User: The target is the cell division protein FtsJ from Cohnella, possibly one domain of it: MKNLFLDDKRVAPDGYVLVKSVRQCIEYLERNAVARLSLDYNLGKNKPKGYRVALYMVRRKKFPPHITIHSNSPRGRMKMYRLLARHKPKGVSLEIRPLPTPLK
The binder is an antibody Fv, with heavy chain H: and light chain L:, and it starts from this sequence: VH: QVQLQESGPGLVKPSETLSLTCTVSGGSLSGAELSWIRQPPGKGLEWIGYIFSDGVSDYNPSLRSRVTISVDTSKNQFSLKLSSVTAADTAVYYCARYQISRRRDGSIDYIWGQGTMVTVSS VL: DIQMTQSPSSLSASVGDRVTITCQASQDVDLIVNWYQQKPGKAPKLLIYDDDNVATGVPSRFSGSGSGTDFTFTISSLQPEDIATYYCQQLLSGSDTFGLGTKVDIK

Co-folded model of the target and the binder:
Amino acid sequence: MKNLFLDDKRVAPDGYVLVKSVRQCIEYLERNAVARLSLDYNLGKNKPKGYRVALYMVRRKKFPPHITIHSNSPRGRMKMYRLLARHKPKGVSLEIRPLPTPLK
Amino acid sequence: QVQLQESGPGLVKPSETLSLTCTVSGGSLSGAELSWIRQPPGKGLEWIGYIFSDGVSDYNPSLRSRVTISVDTSKNQFSLKLSSVTAADTAVYYCARYQISRRRDGSIDYIWGQGTMVTVSS
Amino acid sequence: DIQMTQSPSSLSASVGDRVTITCQASQDVDLIVNWYQQKPGKAPKLLIYDDDNVATGVPSRFSGSGSGTDFTFTISSLQPEDIATYYCQQLLSGSDTFGLGTKVDIK
């Protein structure tokens, strides 16, 4: 299983695969078993927000076991958190890390 | 490039089952959210439900007891069945495909069929 | 269940006018909102997605904004080809809801 980090600007932590867009993230989730997913909200001017990945997981009824929201956007991270908390299975962990800290 | 075409009977009798098929060309069903939407004459849009190619689906609560959406990946098609129809089910029925666009990384494509009128009448 | 109250139901404006359409959600429940244009006899066309993102190929006079429960769609300078009905749509898992629409005409 893989660890996936969605961010258009930051370097992925060690042990994470970097994806820079909602499209790349969703394609990776479709094709791979993902153990840990870390999401940003803002992914560039006039681009879909990371909320779309959260919505995708809810509509697909398919969740990684461990989800982190690492967005600096207070409103954006709370939108994603509340959506995921409302719909996730009880075995899925969900946390917020608004200031990204290298895991290495 | 991706195109959707609705097909099926334009006239359905009350109490029978409305059955429509959407054929997708120029794109795969994989990874896409495949939807049905309807619009009664002179009225607004009503979402019916969606399905993914693996069968994961959800429906409008007001229609859930009468609706089934299914997918046939070998024909690149998905279908709507609405049972026990009444005159209130008379509408234009649209199929739609929602996918992240390949042309612009991260942009959203919402491609609709042209719609097909279904009249429920004796 | 979330209600989307779209207003006005219709409006008439002159070419070049700024047009504003609003949708108000009945609750602040983490909504994102899309905006569609529908011309008579045709399928709806996506103009604005995720509150404020302009869809590919859509003219820059179209924009969206919103926060909490209040979402706004704007045409900065109305053109004759903008005669249509406009719909908001909220996206929430298990219940996608459209507003009732706003019919836009030219005076």
């Amino acid at each position: 299983m893989k660890n996936l980090f969605l961010d258009d600007k930051r370097v992925a932590p060690d042990g994470y695969v970097l994806v820079k867009s909602v499209r790349q993230c969703i394609e990776y989730l479709e094709r791979n078993a993902v153990a840990r997913l870390s999401l940003d909200y803002n992914l560039g001017k006039n681009k879909p927000k990371g909320y779309r990945v959260a919505l995708y997981m809810v509509r697909r009824k398919k969740f990684p076991p461990h989800i982190t929201i690492h967005s600096n956007s207070p409103r954006g991270r709370m939108k994603m958190y509340r959506l995921l908390a409302r719909h996730k299975p009880k075995g899925v962990s969900l946390e917020i890390r608004p200031l990204p800290t290298p895991l290495k | 490039q991706v195109q959707l075409q609705e097909s099926g009977p334009g006239l359905v009798k009350p109490s029978e089952t409305l059955s429509l098929t959407c054929t997708v060309s120029g794109g795969s069903l994989s990874g896409a959210e495949l939807s049905w939407i309807r619009q009664p004459p002179g009225k607004g849009l009503e979402w019916i439900g969606y399905i993914f190619s693996d069968g994961v689906s959800d429906y409008n609560p007001s229609l859930r007891s009468r609706v089934t959406i299914s997918v046939d990946t070998s024909k690149n098609q998905f279908s709507l069945k609405l049972s026990s129809v009444t005159a209130a089910d008379t509408a234009v029925y649209y199929c739609a495909r929602y996918q992240i666009s390949r042309r612009r990384d991260g942009s959203i494509d919402y491609i609709w069929g042209q719609g097909t009128m279904v009249t429920v009448s004796s | 269940d979330i209600q989307m109250t779209q207003s006005p139901s219709s409006l008439s404006a002159s070419v070049g006018d700024r047009v504003t359409i609003t949708c108000q959600a009945s609750q602040d429940v983490d909504l994102i909102v899309n905006w569609y244009q529908q011309k008579p006899g045709k399928a709806p066309k996506l103009l604005i997605y995720d509150d404020d993102n302009v869809a590919t190929g859509v003219p820059s006079r179209f924009s969206g904004s919103g926060s909490g429960t209040d979402f706004t769609f704007t045409i900065s300078s109305l053109q004759p080809e903008d005669i249509a009905t406009y719909y908001c749509q909220q996206l929430l898992s298990g219940s996608d809801t459209f507003g009732l629409g706003t019919k836009v005409d030219i005076k």

Advisor: Every structure and every binding result discussed here comes from computation, not from a laboratory measurement. Residues are numbered sequentially along each chain, not by an antibody scheme.

User: Trial 1 makes the mutation H:Phe52→Glu in CDR-H2. An acid facing a basic target surface sounds reasonable. How does it fare?

Advisor: It is predicted to impair binding, and by a large margin, so the starting design remains the baseline. H:Phe52 lies against target Arg59 and Arg60. H:Glu52 forms a salt bridge with Arg60 but loses its packing on Arg59. Contacts from H:Val56 and H:Ser57 to Lys61 also disappear, as does the salt bridge from L:Asp30 to Arg86. A likely reason is that the new charge cannot replace the broad aromatic surface, especially as H:Asp54 already pairs with Arg60.

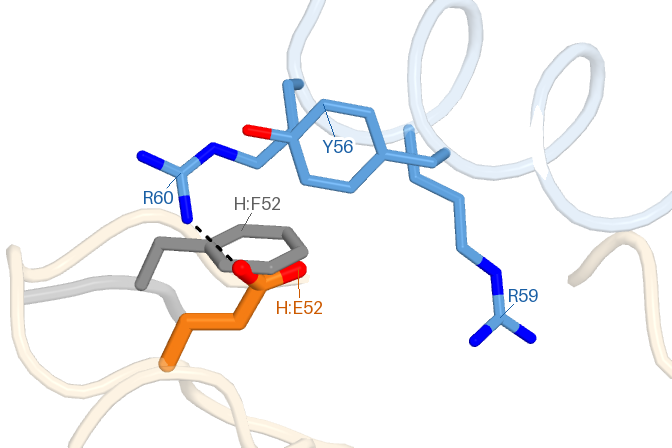
Close-up of H:Phe52→Glu, with the old side chain in gray, the new one in orange and target residues Tyr56, Arg59 and Arg60 in blue. The close-ups each come from a single predicted structure, whose polar contacts are dashed; the description keeps to bonds found in a majority of the models.

User: Trial 2 changes CDR-H3 with H:Asp105→Val. What happens when that acid becomes a small hydrophobic residue?

Advisor: The variant is inferior by the score, and the baseline stands. H:Asp105 uses its backbone to hydrogen-bond target Lys47. H:Val105 packs against Lys47 instead, and the backbone hydrogen bond is gone. Removing a negative charge beside a lysine probably also costs something, since valine offers no electrostatic attraction in return.

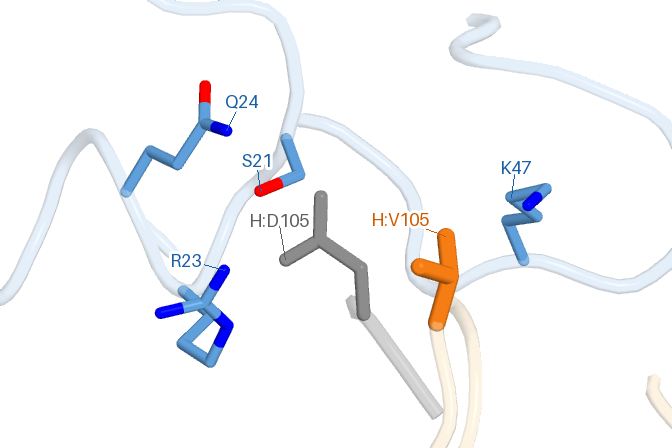
Close-up of H:Asp105→Val, with target residues Ser21, Arg23, Gln24 and Lys47.

User: Trial 3 combines H:Val56→Trp in CDR-H2 with L:Ile32→Tyr in CDR-L1. Do two larger aromatic residues help?

Advisor: The pair is expected to reduce affinity, so neither mutation is kept. Yet both residues gain contacts. H:Val56 packs on Arg60 and Lys61; H:Trp56 keeps those and adds a side-chain hydrogen bond to the backbone of Arg59. L:Ile32 packs on Tyr51, while L:Tyr32 reaches Tyr41 and Lys79 as well, with a hydrogen bond to Tyr41.

The losses are elsewhere: the H:Ser57 backbone hydrogen bond to Lys61, the L:Asp30 salt bridge to Arg86, and the L:Tyr49 hydrogen bond to the backbone of Asn46. Perhaps the added bulk disturbs neighbors that were already well placed. The trial cannot say which mutation is responsible.

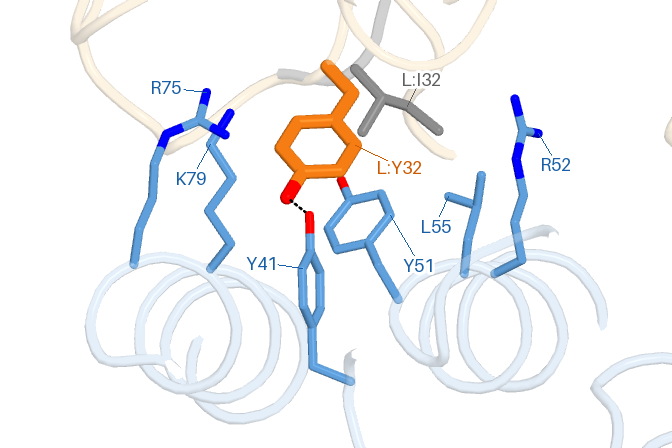
Close-up of L:Ile32→Tyr, with target residues Tyr41, Tyr51, Arg52, Leu55, Arg75 and Lys79.

User: Trial 4 pairs H:Tyr110→Phe in CDR-H3 with L:Val29→Ile in CDR-L1. Is there any effect?

Advisor: Essentially none is predicted, and the baseline is unchanged. Neither H:Tyr110 nor H:Phe110 has a steady contact with the target, and residue L:29 only grazes Arg86 as valine or isoleucine. Such modest changes at the margin would be expected to matter little. The model does lose the salt bridge from L:Asp30 to Arg86, but the overall prediction hardly moves.

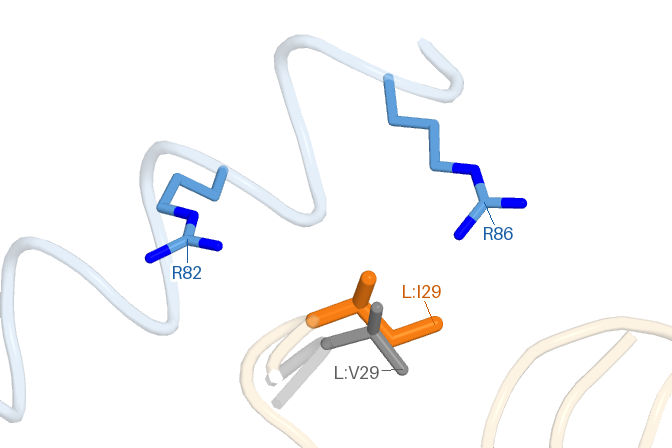
Close-up of L:Val29→Ile, with target residues Arg82 and Arg86.

User: Trial 5 makes H:Gly31→Leu in CDR-H1 together with L:Val29→Gly in CDR-L1. One side chain grows and the other vanishes. What is the result?

Advisor: This pair is predicted to improve binding, and both mutations enter the baseline. H:Gly31 has only marginal contact with target Glu30, whereas H:Leu31 packs against it. L:Gly29 lightly touches Lys79 and Arg82 in place of the valine's slight contact with Arg86. Elsewhere, H:Phe52 gains packing on Tyr56, and H:Ile100 gains packing on Pro48.

The leucine's extra surface is a plausible contributor, but the two mutations were not tested apart, so the credit stays shared.

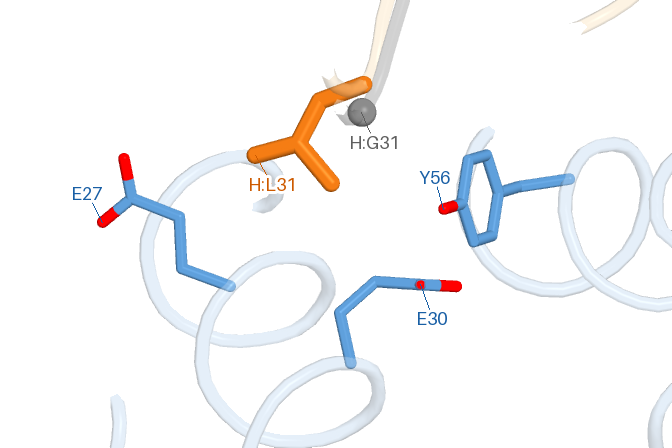
Close-up of H:Gly31→Leu, with target residues Glu27, Glu30 and Tyr56.

User: Trial 6 takes that baseline and adds H:Arg102→Asn in CDR-H3 and L:Leu91→Ile in CDR-L3. How does the pair compare?

Advisor: It is level with the baseline in the prediction, so it is not carried forward. H:Arg102 packs on target Arg23 despite their like charges; H:Asn102 removes that repulsion but keeps only a glancing contact. L:Leu91 makes a backbone hydrogen bond to Tyr51, which L:Ile91 loses, leaving light touches on Tyr51, Arg52, Leu55 and Arg59. L:Ser93 also stops packing on Val58. Relief of repulsion and loss of contact may offset each other.

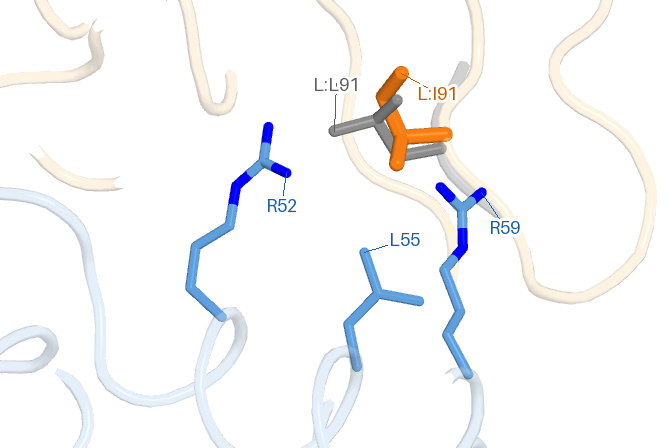
Close-up of L:Leu91→Ile, with target residues Arg52, Leu55 and Arg59.

User: Trial 7 is a single mutation in CDR-H3, H:Ser107→Gly. Does losing that small polar side chain matter?

Advisor: Not noticeably: predicted binding is about the same, and serine stays in the baseline. H:Ser107 has no steady target contact, and H:Gly107 makes only a faint one with Pro48. With so little interaction at stake, a flat result is unsurprising.

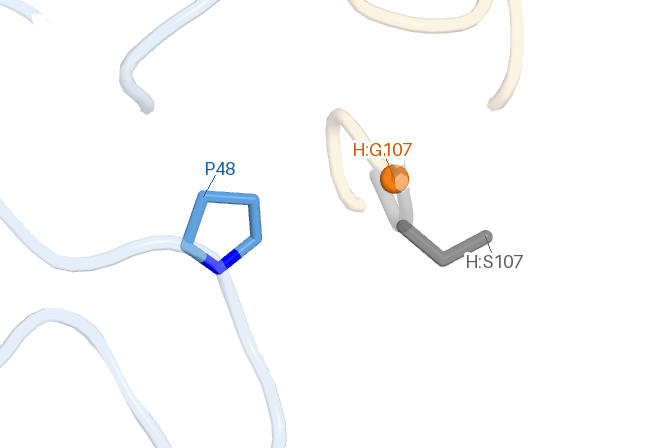
Close-up of H:Ser107→Gly, with target residue Pro48.

User: Trial 8 changes CDR-L3 with L:Ser93→Ala. The hydroxyl goes, but the size is similar. What follows?

Advisor: The score barely separates the two, and the baseline keeps its serine. L:Ser93 packs on Val58 and His87 and hydrogen-bonds His87. L:Ala93 retains the packing without that hydrogen bond. The bond therefore seems to add little to predicted affinity here.

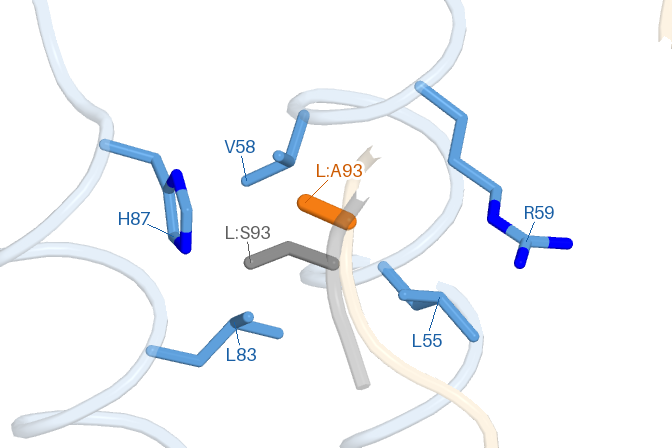
Close-up of L:Ser93→Ala, with target residues Leu55, Val58, Arg59, Leu83 and His87.

User: Trial 9 combines H:Arg102→Gly in CDR-H3 with L:Gly29→Thr in CDR-L1. Does it move the prediction?

Advisor: No clear change is predicted, and neither mutation is adopted. H:Arg102 packs on Arg23, while H:Gly102 just touches it. L:Gly29 sits lightly by Lys79 and Arg82; L:Thr29 forms a hydrogen bond to Arg82. Packing is lost from H:Phe52 to Tyr56, H:Ile100 to Pro48, and L:Asp30 to Leu83. The new polar contact may be balanced by these losses.

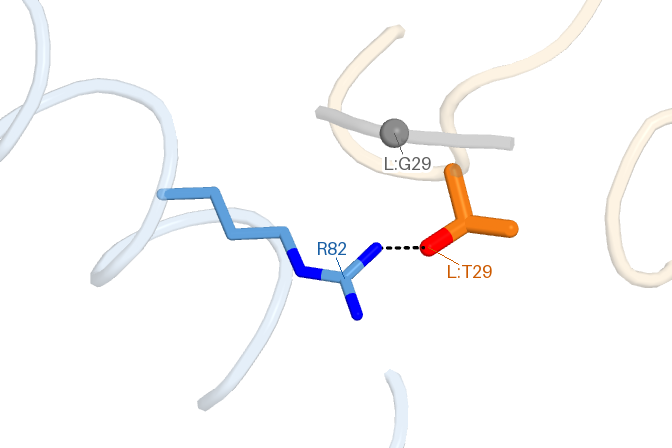
Close-up of L:Gly29→Thr, with target residue Arg82.

User: Trial 10 pairs H:Gly106→Leu in CDR-H3 with L:Gly29→Gln in CDR-L1. Does a longer polar side chain at L:29 do more?

Advisor: The outcome is again a near tie, leaving the baseline as it was. L:Gln29 gains a hydrogen bond to Arg86, replacing the glycine's light contacts with Lys79 and Arg82. H:Gly106 grazes Lys47 and Pro48, but H:Leu106 has no steady target contact, and L:Asp30 loses its packing on Leu83. Leucine's greater bulk evidently finds no partner on the target in this model.

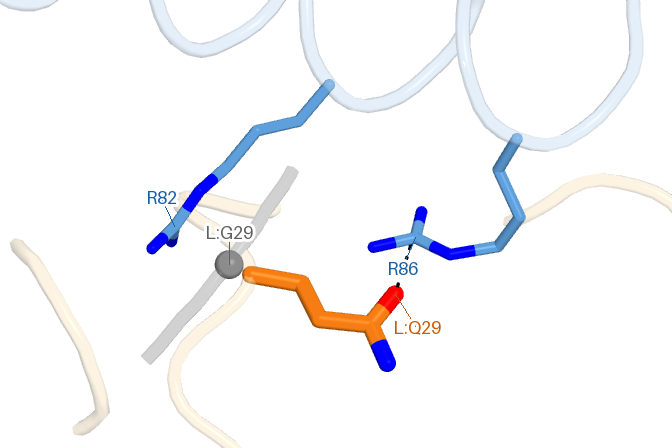
Close-up of L:Gly29→Gln, with target residues Arg82 and Arg86.

User: Trial 11 makes H:Tyr98→Leu in CDR-H3. The tyrosine packs on target Arg52, so what happens without it?

Advisor: The mutation comes out ahead in the prediction, and H:Leu98 joins the baseline. The direct contacts do not explain this well: H:Tyr98 packs on Arg52, whereas H:Leu98 merely brushes it. The one gain is nearby, where H:Gln99 now packs on Arg23. The smaller side chain might let the loop settle differently, but that remains a guess. As a single mutation, though, the predicted gain belongs to it.

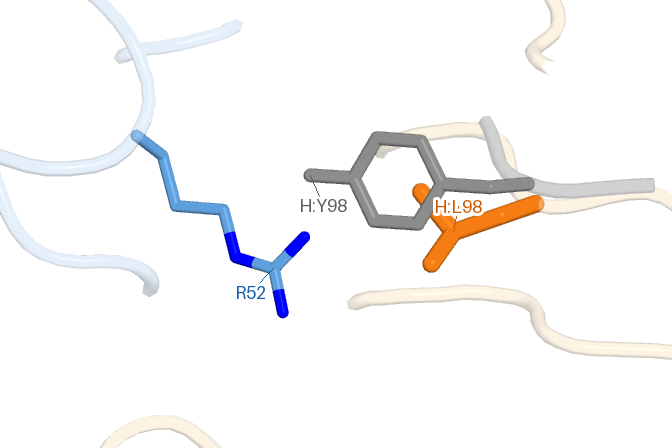
Close-up of H:Tyr98→Leu, with target residue Arg52.

User: Trial 12 makes two mutations in CDR-H3, H:Ile100→Gln and H:Asp105→Glu. How do they score together?

Advisor: They perform about as well as the baseline, so they are set aside. H:Ile100 packs on Val22, Arg23, Pro48 and Arg52 and makes a backbone hydrogen bond to Arg23. H:Gln100 keeps only the packing on Val22 and Arg23. Meanwhile, H:Asp105 barely contacts Lys47 in this baseline, while H:Glu105 makes a backbone hydrogen bond to it and another hydrogen bond to Ser21. H:Gln99 loses its packing on Arg23. Gains at 105 may compensate for losses at 100, though the pair cannot prove it.

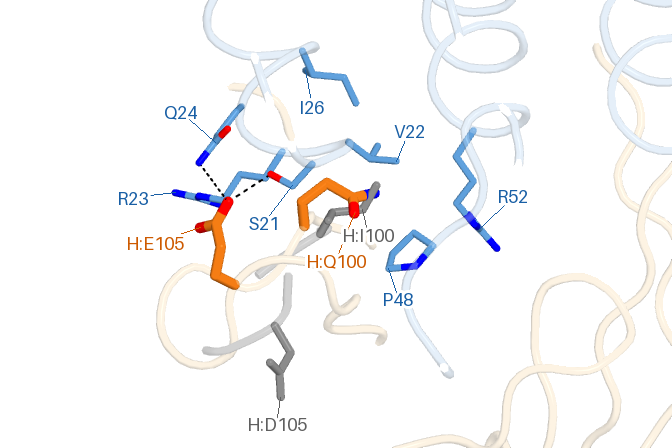
Close-up of H:Ile100→Gln and H:Asp105→Glu, with target residues Ser21, Val22, Arg23, Gln24, Ile26, Pro48 and Arg52.

User: Trial 13 joins H:Ile108→Tyr in CDR-H3 with L:Ser93→Met in CDR-L3. Both side chains get larger. Is that useful?

Advisor: The double mutant comes out behind in the prediction, and the baseline holds. Locally it looks richer: H:Ile108 packs on Arg52, while H:Tyr108 packs on Pro48 and Arg52 and hydrogen-bonds Arg52. L:Met93 adds His87 to the serine's packing on Val58. However, H:Gln99 loses Arg23 and H:Ile100 loses Pro48. Extra bulk may be displacing the H3 contacts, but the blame cannot be assigned to either mutation.

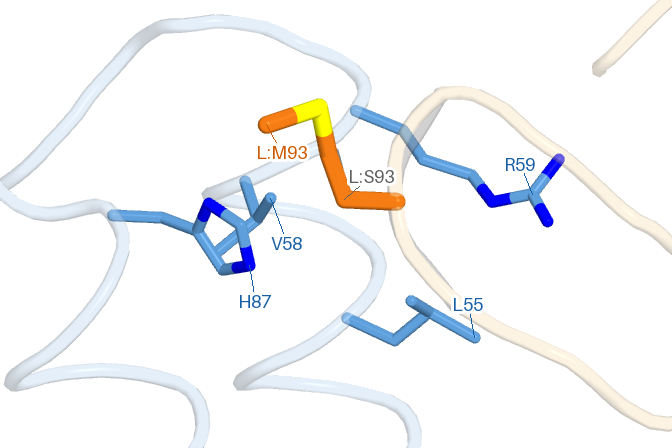
Close-up of L:Ser93→Met, with target residues Leu55, Val58, Arg59 and His87.

User: Trial 14 returns to H:100 with H:Ile100→Tyr, alongside H:Arg102→Asn, both in CDR-H3. What does the prediction say?

Advisor: The pair is superior by the score, and both mutations are carried forward. H:Tyr100 keeps all the isoleucine's contacts, with Val22, Arg23, Pro48 and Arg52, and adds packing on Ile26. H:Arg102 has a salt bridge with Glu27 but sits near the like-charged Arg23; H:Asn102 gives up the salt bridge and packs on Arg23.

Around them, L:Asp50 gains contact with Lys49, and H:Ile108 shifts its packing from Arg52 to Pro48. H:Gln99 loses Arg23, and L:Asn53 loses a hydrogen bond to Lys49. The larger aromatic surface at 100 is a reasonable explanation, but the two mutations share the credit.

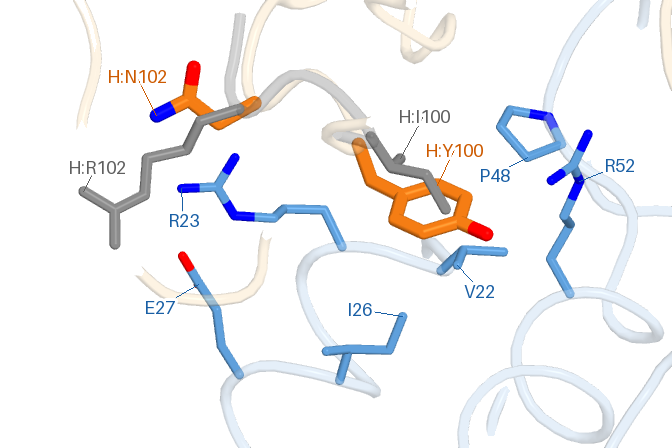
Close-up of H:Ile100→Tyr and H:Arg102→Asn, with target residues Val22, Arg23, Ile26, Glu27, Pro48 and Arg52.

User: Trial 15 combines H:Tyr50→Phe in CDR-H2 with L:Ser93→Pro in CDR-L3. What changes?

Advisor: Predicted binding stays about level, so the baseline is retained. H:Tyr50 packs on Arg59 and its side chain hydrogen-bonds that residue's backbone; H:Phe50 keeps only the packing. L:Pro93 loses the serine's hydrogen bond to His87 but extends packing from Val58 and His87 to Leu55 and Leu83. Backbone hydrogen bonds from H:Ser57 to Lys61 and L:Leu92 to Arg59 also vanish. Added nonpolar contact may offset the lost hydrogen bonds.

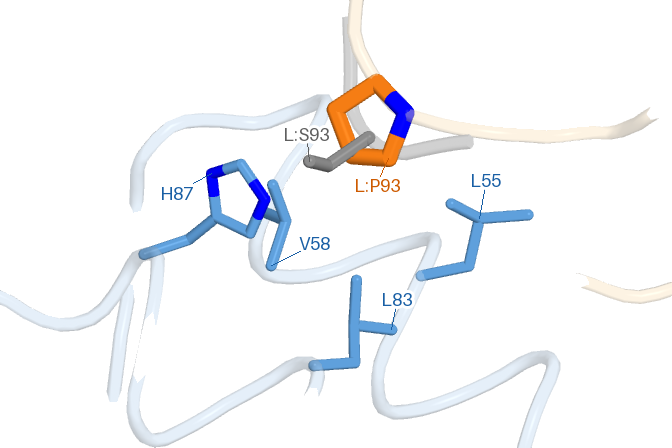
Close-up of L:Ser93→Pro, with target residues Leu55, Val58, Leu83 and His87.

User: Which design is the overall best, and how does it compare with the start?

Advisor: It is the baseline set in trial 14, carrying H:Gly31→Leu, H:Tyr98→Leu, H:Ile100→Tyr, H:Arg102→Asn and L:Val29→Gly. It is predicted to bind far better than the starting design, and its modelled interface is confident. Its sequence is: VH: QVQLQESGPGLVKPSETLSLTCTVSGGSLSLAELSWIRQPPGKGLEWIGYIFSDGVSDYNPSLRSRVTISVDTSKNQFSLKLSSVTAADTAVYYCARLQYSNRRDGSIDYIWGQGTMVTVSS VL: DIQMTQSPSSLSASVGDRVTITCQASQDGDLIVNWYQQKPGKAPKLLIYDDDNVATGVPSRFSGSGSGTDFTFTISSLQPEDIATYYCQQLLSGSDTFGLGTKVDIK

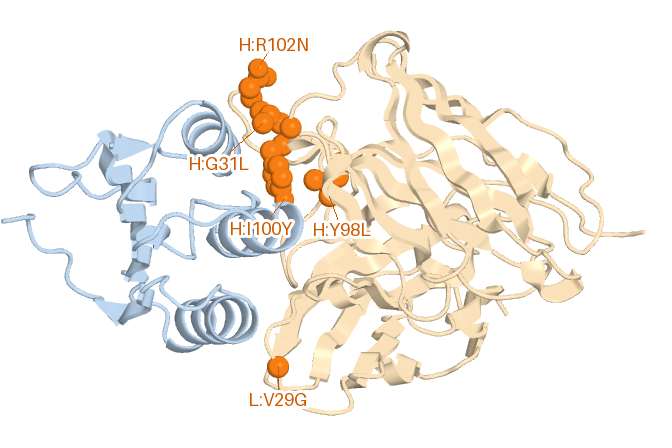
The whole final complex, with the target in pale blue, the binder in pale orange and the side chains that differ from the start as orange spheres.

User: What does this target want from a binder?

Advisor: The predictions favor aromatic and nonpolar surface set among well-placed acids. In the heavy chain, H:Phe52 covers Tyr56, Arg59 and Arg60, and replacing it with glutamate is strongly disfavored. H:Tyr100 fills the area around Val22, Ile26 and Pro48, while H:Leu31 packs by Glu27 and Glu30; both arrived in pairs, so their individual value is uncertain. Leucine at H:98 is favored on its own evidence, though its contacts do not show why.

The target's many basic residues suit acids. H:Glu33 and L:Asp96 pair with Arg59, H:Asp54 with Arg60, L:Asp50 with Arg52, L:Asp51 with Lys79, and L:Asp30 with Arg86. None of these was mutated, so their importance is inferred from contacts alone. At H:105, near Lys47, valine is disfavored, while glutamate is tolerated in its pair.

Some positions look permissive: L:29 accepts several side chains without a clear change, and L:93 accepts alanine, with proline also neutral in its pair. Bulk deserves caution. The pairs H:Trp56 with L:Tyr32 and H:Tyr108 with L:Met93 both lose ground despite new local contacts, so a larger side chain is favored only where it leaves neighboring contacts intact.